Designing a minibinder for a bacterial DUF4160 domain-containing protein

The target is a bacterial DUF4160 domain-containing protein, or possibly one domain of it: MPVLKELSEKCGFKIIIPVNDHEPKHVHLFKGADDFAKIEIETLKIVRSYLKKGELKQAIEIIKSNQNYLIRKWEEITGGQNDKM

The starting binder is: DDDDEIRIFAEELPDGGLIVRVIFESGDTIYVRFPASINVESSEENIKILEEVLDAVDEYLEEQ

Folding the sequences together gives this model.
Amino acid sequence: MPVLKELSEKCGFKIIIPVNDHEPKHVHLFKGADDFAKIEIETLKIVRSYLKKGELKQAIEIIKSNQNYLIRKWEEITGGQNDKM
Amino acid sequence: DDDDEIRIFAEELPDGGLIVRVIFESGDTIYVRFPASINVESSEENIKILEEVLDAVDEYLEEQ
């Protein structure tokens, strides 16, 4: 699974965009092999979370601060379903 | 073995709303529910949702 290494180094979890993902554009947040959260990139909507309070706050801040980068990576990894149409 | 901190479990409802379950170290649980209208608009609204959940957590801890 494509790990967004640069952003993941700034926190205690891995930020991942799985290859077979689909709209809305989102990221998954992993701790080890476990999927702890799914957060939409453009809206910051918390679709699903099991993160600790501090981790969730950090995740939202990182996504908010890097939205353009994450949208581009999402499109590169998943084939850009929304933008190509 | 986790860090024994408050966990915030969020799940989208079928109507597009959000239910947030907060699980404390004690095992106590509180719920915060948001209507579907909040999930349509903006990142600013979703940040406010997170802030409201965190406020509810603080309020619960003060009352315990």

All structures here are computer models, and all effects on binding are predicted from them rather than measured.

Q: Could tyrosine in place of the binder's Leu54 boost affinity for the target?

A: No, binding likely stays level, and the starting design remains the incumbent, the best so far. Leu54, on the binder's helix, rests against target Lys53 and Lys57. Tyrosine meets target Lys53 and Leu56 instead, and the binder shifts, trading some backbone hydrogen bonds along its first strand for others. The gains and losses may cancel.

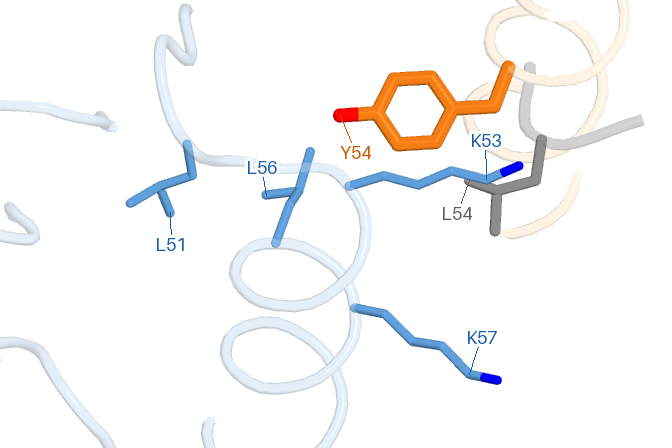
Tyrosine (orange) in place of Leu54 (gray), with target Leu51, Lys53, Leu56 and Lys57 in blue. The close-ups each come from a single predicted structure, whose polar contacts are dashed; the text follows the consensus of the predictions, so the two can differ.

Q: Is phenylalanine in place of Leu54 something I'd regret ordering?

A: No, it improves predicted binding, and this design becomes the incumbent. Phenylalanine keeps leucine's partners, target Lys53 and Lys57. Its broad ring may cover the hydrocarbon stems of those lysines better, without the hydroxyl that tyrosine has to accommodate.

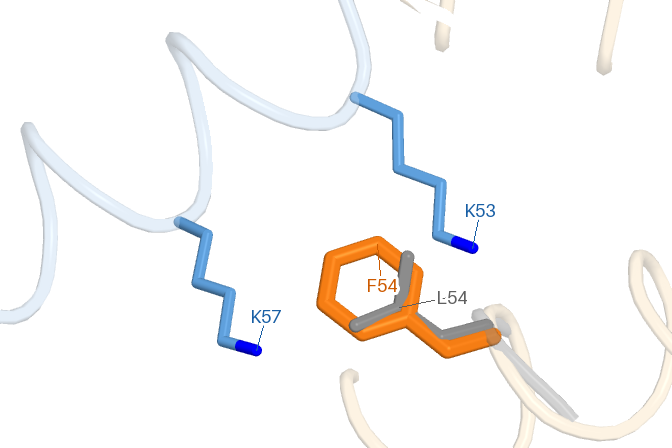
Phenylalanine in place of Leu54, with target Lys53 and Lys57.

Q: The claim is that arginine in place of Glu12 makes a better binder than the incumbent. Agree or disagree?

A: Disagree; it is predicted to bind worse. Glu12, on the binder's first strand, lies against target Lys45 and forms a salt bridge with it. Arginine finds no lasting partner, and backbone pairing changes further along the strand. Putting a positive charge where a negative one meets a lysine probably accounts for the loss.

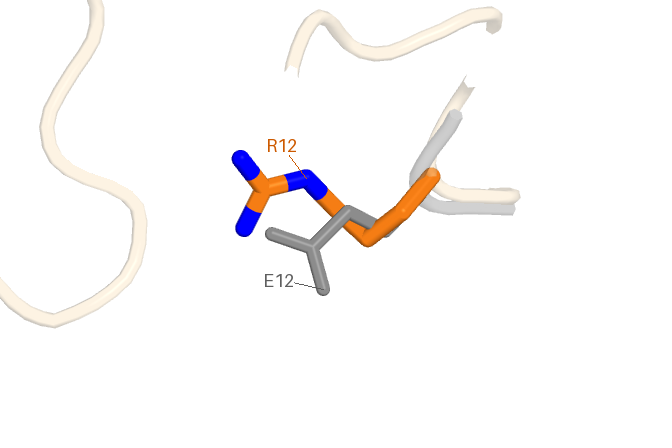
Arginine in place of Glu12, with the old binder overlaid on the new pose and no target residue near enough to draw.

Q: How does the design with glutamine in place of Asn46 fare compared with the incumbent?

A: It fares far worse in the prediction. From the binder's helix, Asn46 hydrogen-bonds to the backbone of target Thr43 and touches target Leu44 and Lys45. With glutamine, the binder has no reliable placement. Both side chains end in an amide, so the extra carbon may carry that group past its backbone partner.

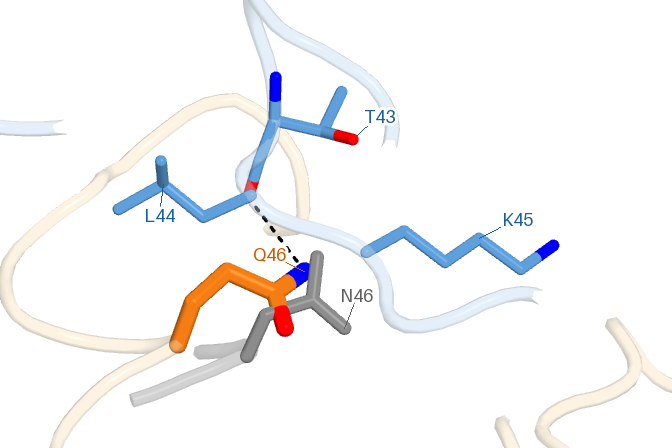
Glutamine in place of Asn46, with target Thr43, Leu44 and Lys45.

Q: Could asparagine in place of Val57 strengthen binding?

A: No, it likely weakens binding greatly. Val57, on the binder's helix, only grazes target Lys53, yet replacing it leaves the modelled complex uncertain. So slight a contact does not explain the result. Perhaps polar asparagine, a poor helix former, disturbs the binder's own fold.

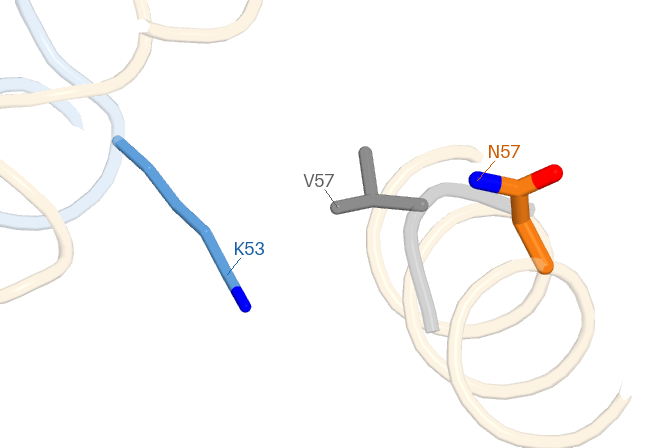
Asparagine in place of Val57, overlaid on the earlier pose, with target Lys53.

Q: Would I regret ordering methionine in place of Leu18?

A: Not really; predicted binding is about unchanged, and the incumbent stays. This position is on the binder's second strand, where either hydrophobic side chain just brushes target Ile46. Binder Glu12 loses its close packing against target Lys45, at no evident cost.

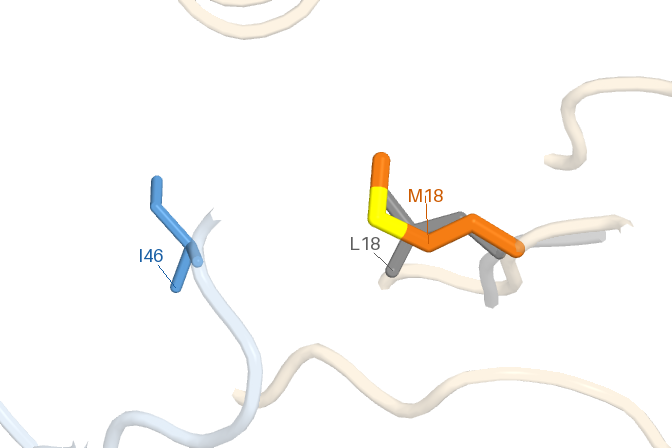
Methionine in place of Leu18, with target Ile46.

Q: The claim is that serine in place of Asp3, together with glutamine in place of Phe54, beats the incumbent. Agree or disagree?

A: Disagree; the pair is predicted to bind far worse. Asp3, in the binder's opening loop, hardly reaches target Lys53, whereas binder Phe54 leans on target Lys53 and Lys57. The new design settles into no convincing arrangement. Losing the ring is a plausible cause, but the two replacements are not tested separately.

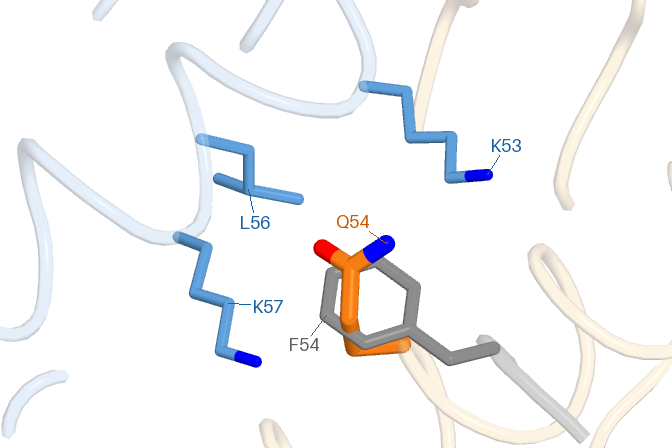
Glutamine in place of Phe54, with target Lys53, Leu56 and Lys57.

Q: How does aspartate in place of Ile47 fare?

A: Far worse than the incumbent, by prediction. Ile47, on the binder's helix, sits against target Leu44 and Lys64, and with aspartate no dependable pose emerges. An acid might seem a good partner for the lysine, but this spot probably needs nonpolar surface against the leucine and the lysine's stem.

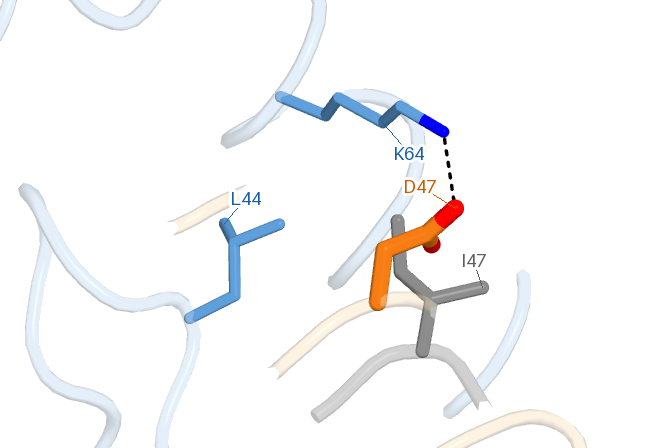
Aspartate in place of Ile47, with target Leu44 and Lys64.

Q: Could glutamate in place of Ala10 boost affinity?

A: No, binding likely stays level, so the replacement is not kept. Ala10, on the binder's first strand, shares a backbone hydrogen bond with target Ser49. Glutamate instead lies against target Ile46 in a shifted pose, where binder Ile8 pairs with target Ser49 and the strand's bonds to target Leu51 and Lys53 disappear. The strand seems able to sit in more than one way.

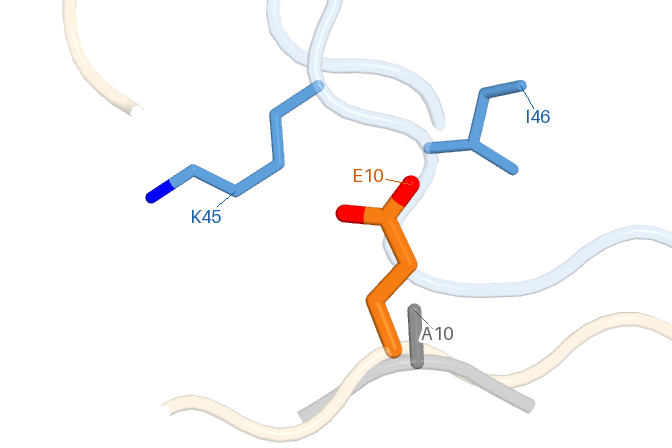
Glutamate in place of Ala10, with target Lys45 and Ile46 and the old binder overlaid on the new pose.

Q: Is tryptophan in place of Asp4 an order I'd regret?

A: Probably; predicted binding gets worse. Asp4, in the binder's opening loop, skims target Lys52. Tryptophan lies against target Lys53, but the pose moves, and binder Ile6 and Ile8 lose their backbone bonds to target Lys53 and Leu51. New contacts, including binder Arg7 against target Tyr50, apparently do not compensate.

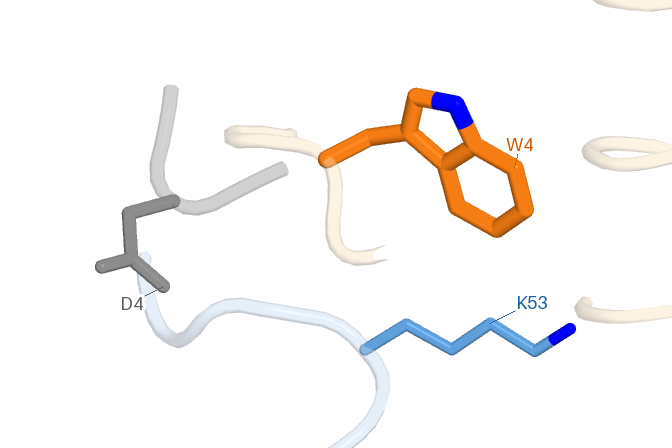
Tryptophan in place of Asp4, with target Lys53 and the old binder overlaid on the new pose.

Q: The claim is that lysine in place of Ile6 improves on the incumbent. Agree or disagree?

A: Disagree; it is expected to bind far worse. Ile6, on the binder's first strand, touches target Lys53 and pairs with its backbone. With lysine, the binder's position becomes uncertain. Repulsion from target Lys52 and Lys53 is a reasonable explanation, along with the loss of a side chain that favors strands.

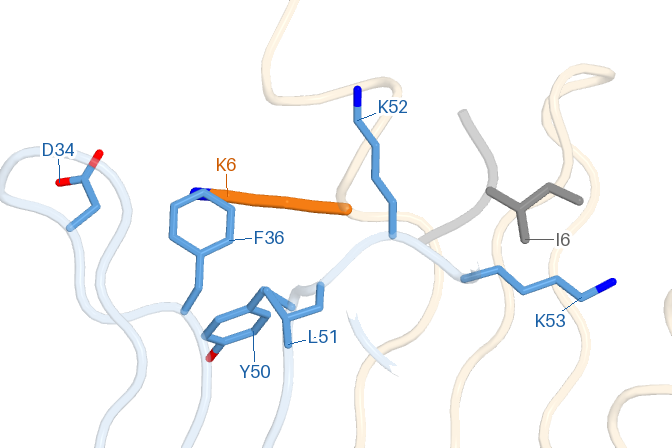
Lysine in place of Ile6, overlaid on the earlier pose, with target Asp34, Phe36, Tyr50, Leu51, Lys52 and Lys53.

Q: How does serine in place of Ala10 fare compared with the incumbent?

A: It fares better in the prediction and becomes the incumbent, retaining Phe54. Where alanine pairs with target Ser49, serine pairs with target Val47, and its hydroxyl hydrogen-bonds to the backbone of target Ile46. Binder Ile8 takes over the pairing with target Ser49, binder Arg7 and Phe9 gain contacts with target Tyr50 and Arg48, and the strand's bonds to target Leu51 and Lys53 are lost. Glutamate here causes a similar rearrangement without benefit, which suggests that serine's own hydrogen bonds make the difference.

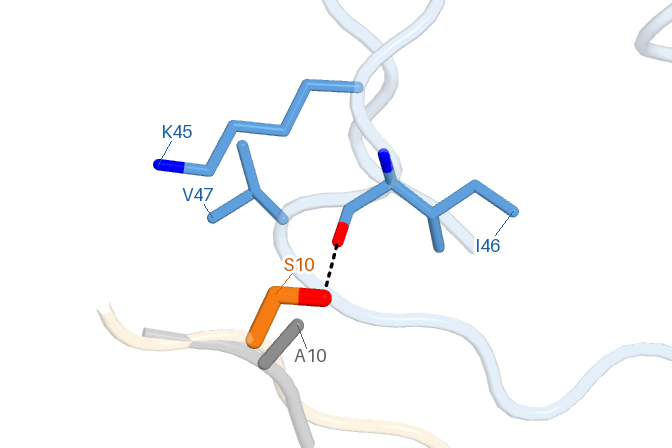
Serine in place of Ala10, with target Lys45, Ile46 and Val47 and the old binder overlaid on the new pose.

Q: Could glycine in place of Glu5, plus alanine in place of Ser43, tighten binding?

A: No, together they likely reduce it. Glu5, in the binder's opening loop, rests on target Lys52, a contact glycine does not maintain. On the binder's helix, alanine keeps serine's contacts with target Thr43 and Leu44. That points toward the loop replacement, though the two effects cannot be separated.

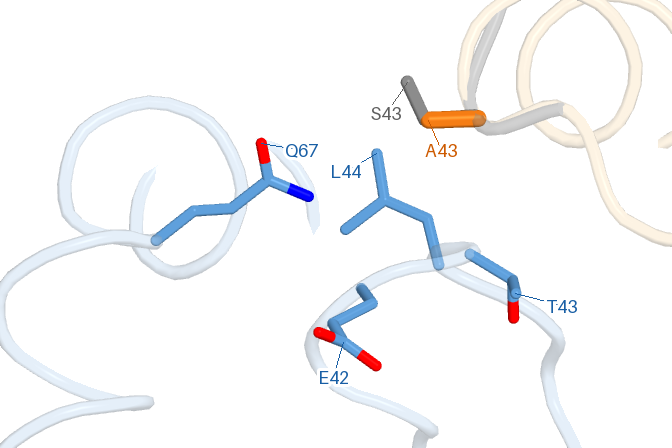
Alanine in place of Ser43, with target Glu42, Thr43, Leu44 and Gln67.

Q: Would I regret ordering glutamine in place of Asp2 along with glycine in place of Glu12?

A: Probably; computed binding gets worse. In the incumbent's opening loop, Asp2 nestles against target Gly54, pairs with its backbone and forms a salt bridge with target Lys57. Binder Glu12 bridges to target Lys45. Neither new residue holds on to the target. Losing both charge pairs likely hurts on this lysine-rich surface, but each one's share is unknown.

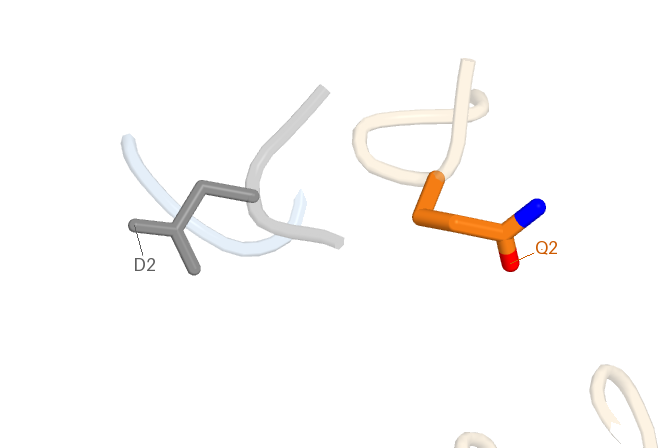
Glutamine in place of Asp2, with the old binder overlaid on the new pose and no target residue near enough to draw.

Q: The claim is that methionine in place of Asp1 makes a better binder. Agree or disagree?

A: Disagree; it is predicted to bind far worse than the incumbent. At the tip of the binder's opening loop, neither residue makes a persistent target contact, and elsewhere binder Asn46 merely gains packing against target Thr43. The contacts do not explain this drop.

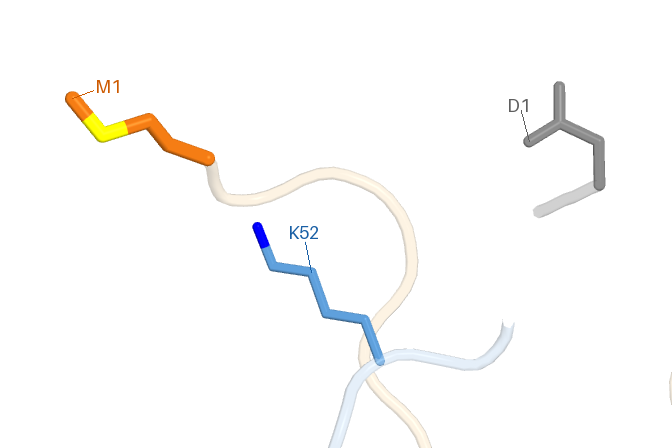
Methionine in place of Asp1, with target Lys52 and the old binder overlaid on the new pose.

Q: Briefly, how does glutamine in place of Ile8 fare against the incumbent?

A: It is predicted to fare worse. On the binder's first strand, glutamine keeps the backbone bond to target Ser49 and adds contact with target Ile46. Binder Asp3 also gains a hydrogen bond to the backbone of target Gly54, and binder Asn46 touches target Leu44. Added contacts need not help: setting a polar amide against an isoleucine may cost more in lost hydration than it returns.

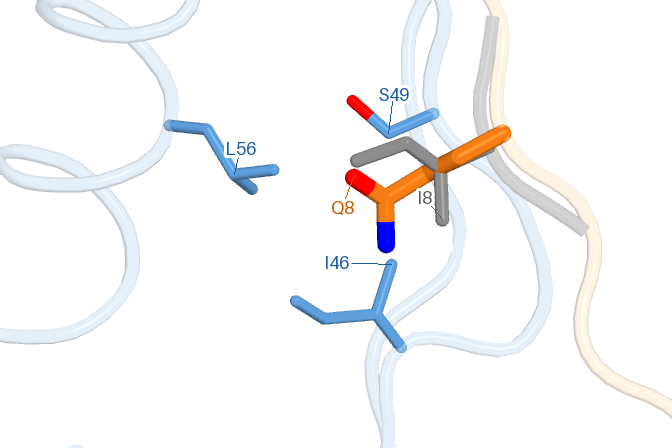
Glutamine in place of Ile8, with target Ile46, Ser49 and Leu56.

Q: Could glutamine in place of Arg7, with leucine in place of Ile8, boost affinity?

A: Yes, the pair likely boosts binding, and both replacements are kept. On the binder's first strand, glutamine lies against target Tyr50 as arginine does, while leucine preserves the backbone bond to target Ser49 and reaches target Ile46. Leucine may suit that nonpolar neighbor better than glutamine at the same position, and removing arginine's charge may ease repulsion from the target's lysines. Neither replacement can be credited alone.

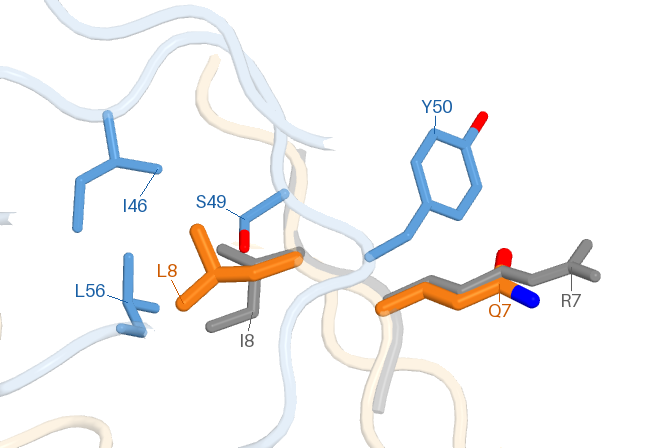
Glutamine in place of Arg7 and leucine in place of Ile8, with target Ile46, Ser49, Tyr50 and Leu56.

The best design overall carries Gln7, Leu8, Ser10 and Phe54. It is predicted to bind far better than the start, with a confidently modelled interface. Its sequence is: DDDDEIQLFSEELPDGGLIVRVIFESGDTIYVRFPASINVESSEENIKILEEVFDAVDEYLEEQ

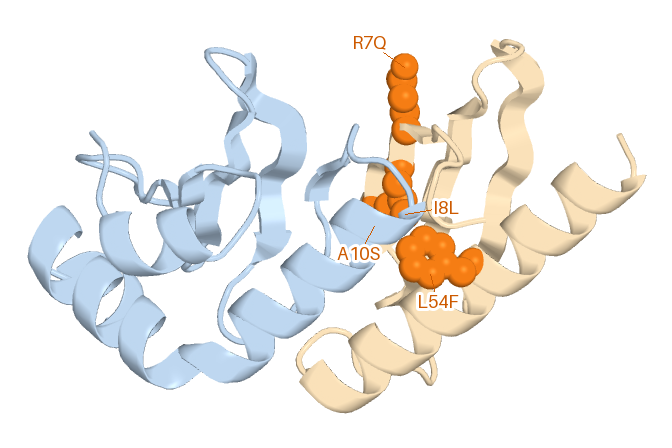
The whole final complex, with the target pale blue, the binder pale orange and the side chains that differ from the start as orange spheres.

The predictions favor a binder that pairs a strand with the target's Val47 to Ser49 strand and lays a helix alongside. On the binder's strand, they favor a small hydrogen-bond donor at position 10 for the backbone of target Ile46, a hydrophobic side chain at 8, and an acid at 12 for target Lys45. Neutral Gln7 and aromatic Phe9 of the binder cover target Tyr50. On the binder's helix, they favor the short amide of Asn46 for the backbone of target Thr43, nonpolar Ile47 against target Leu44 and Lys64, and the plain ring of Phe54 among target Lys53, Leu56 and Lys57. Binder Asp2 and Asp58 add modelled salt bridges to target Lys57 and Lys53.

The predictions argue against positive charges at binder positions 6 and 12, a longer amide at 46, and acids or amides at 8, 47, 57 and probably 54. They also advise care with the binder's acidic opening loop, where even a residue with no lasting target contact can matter greatly.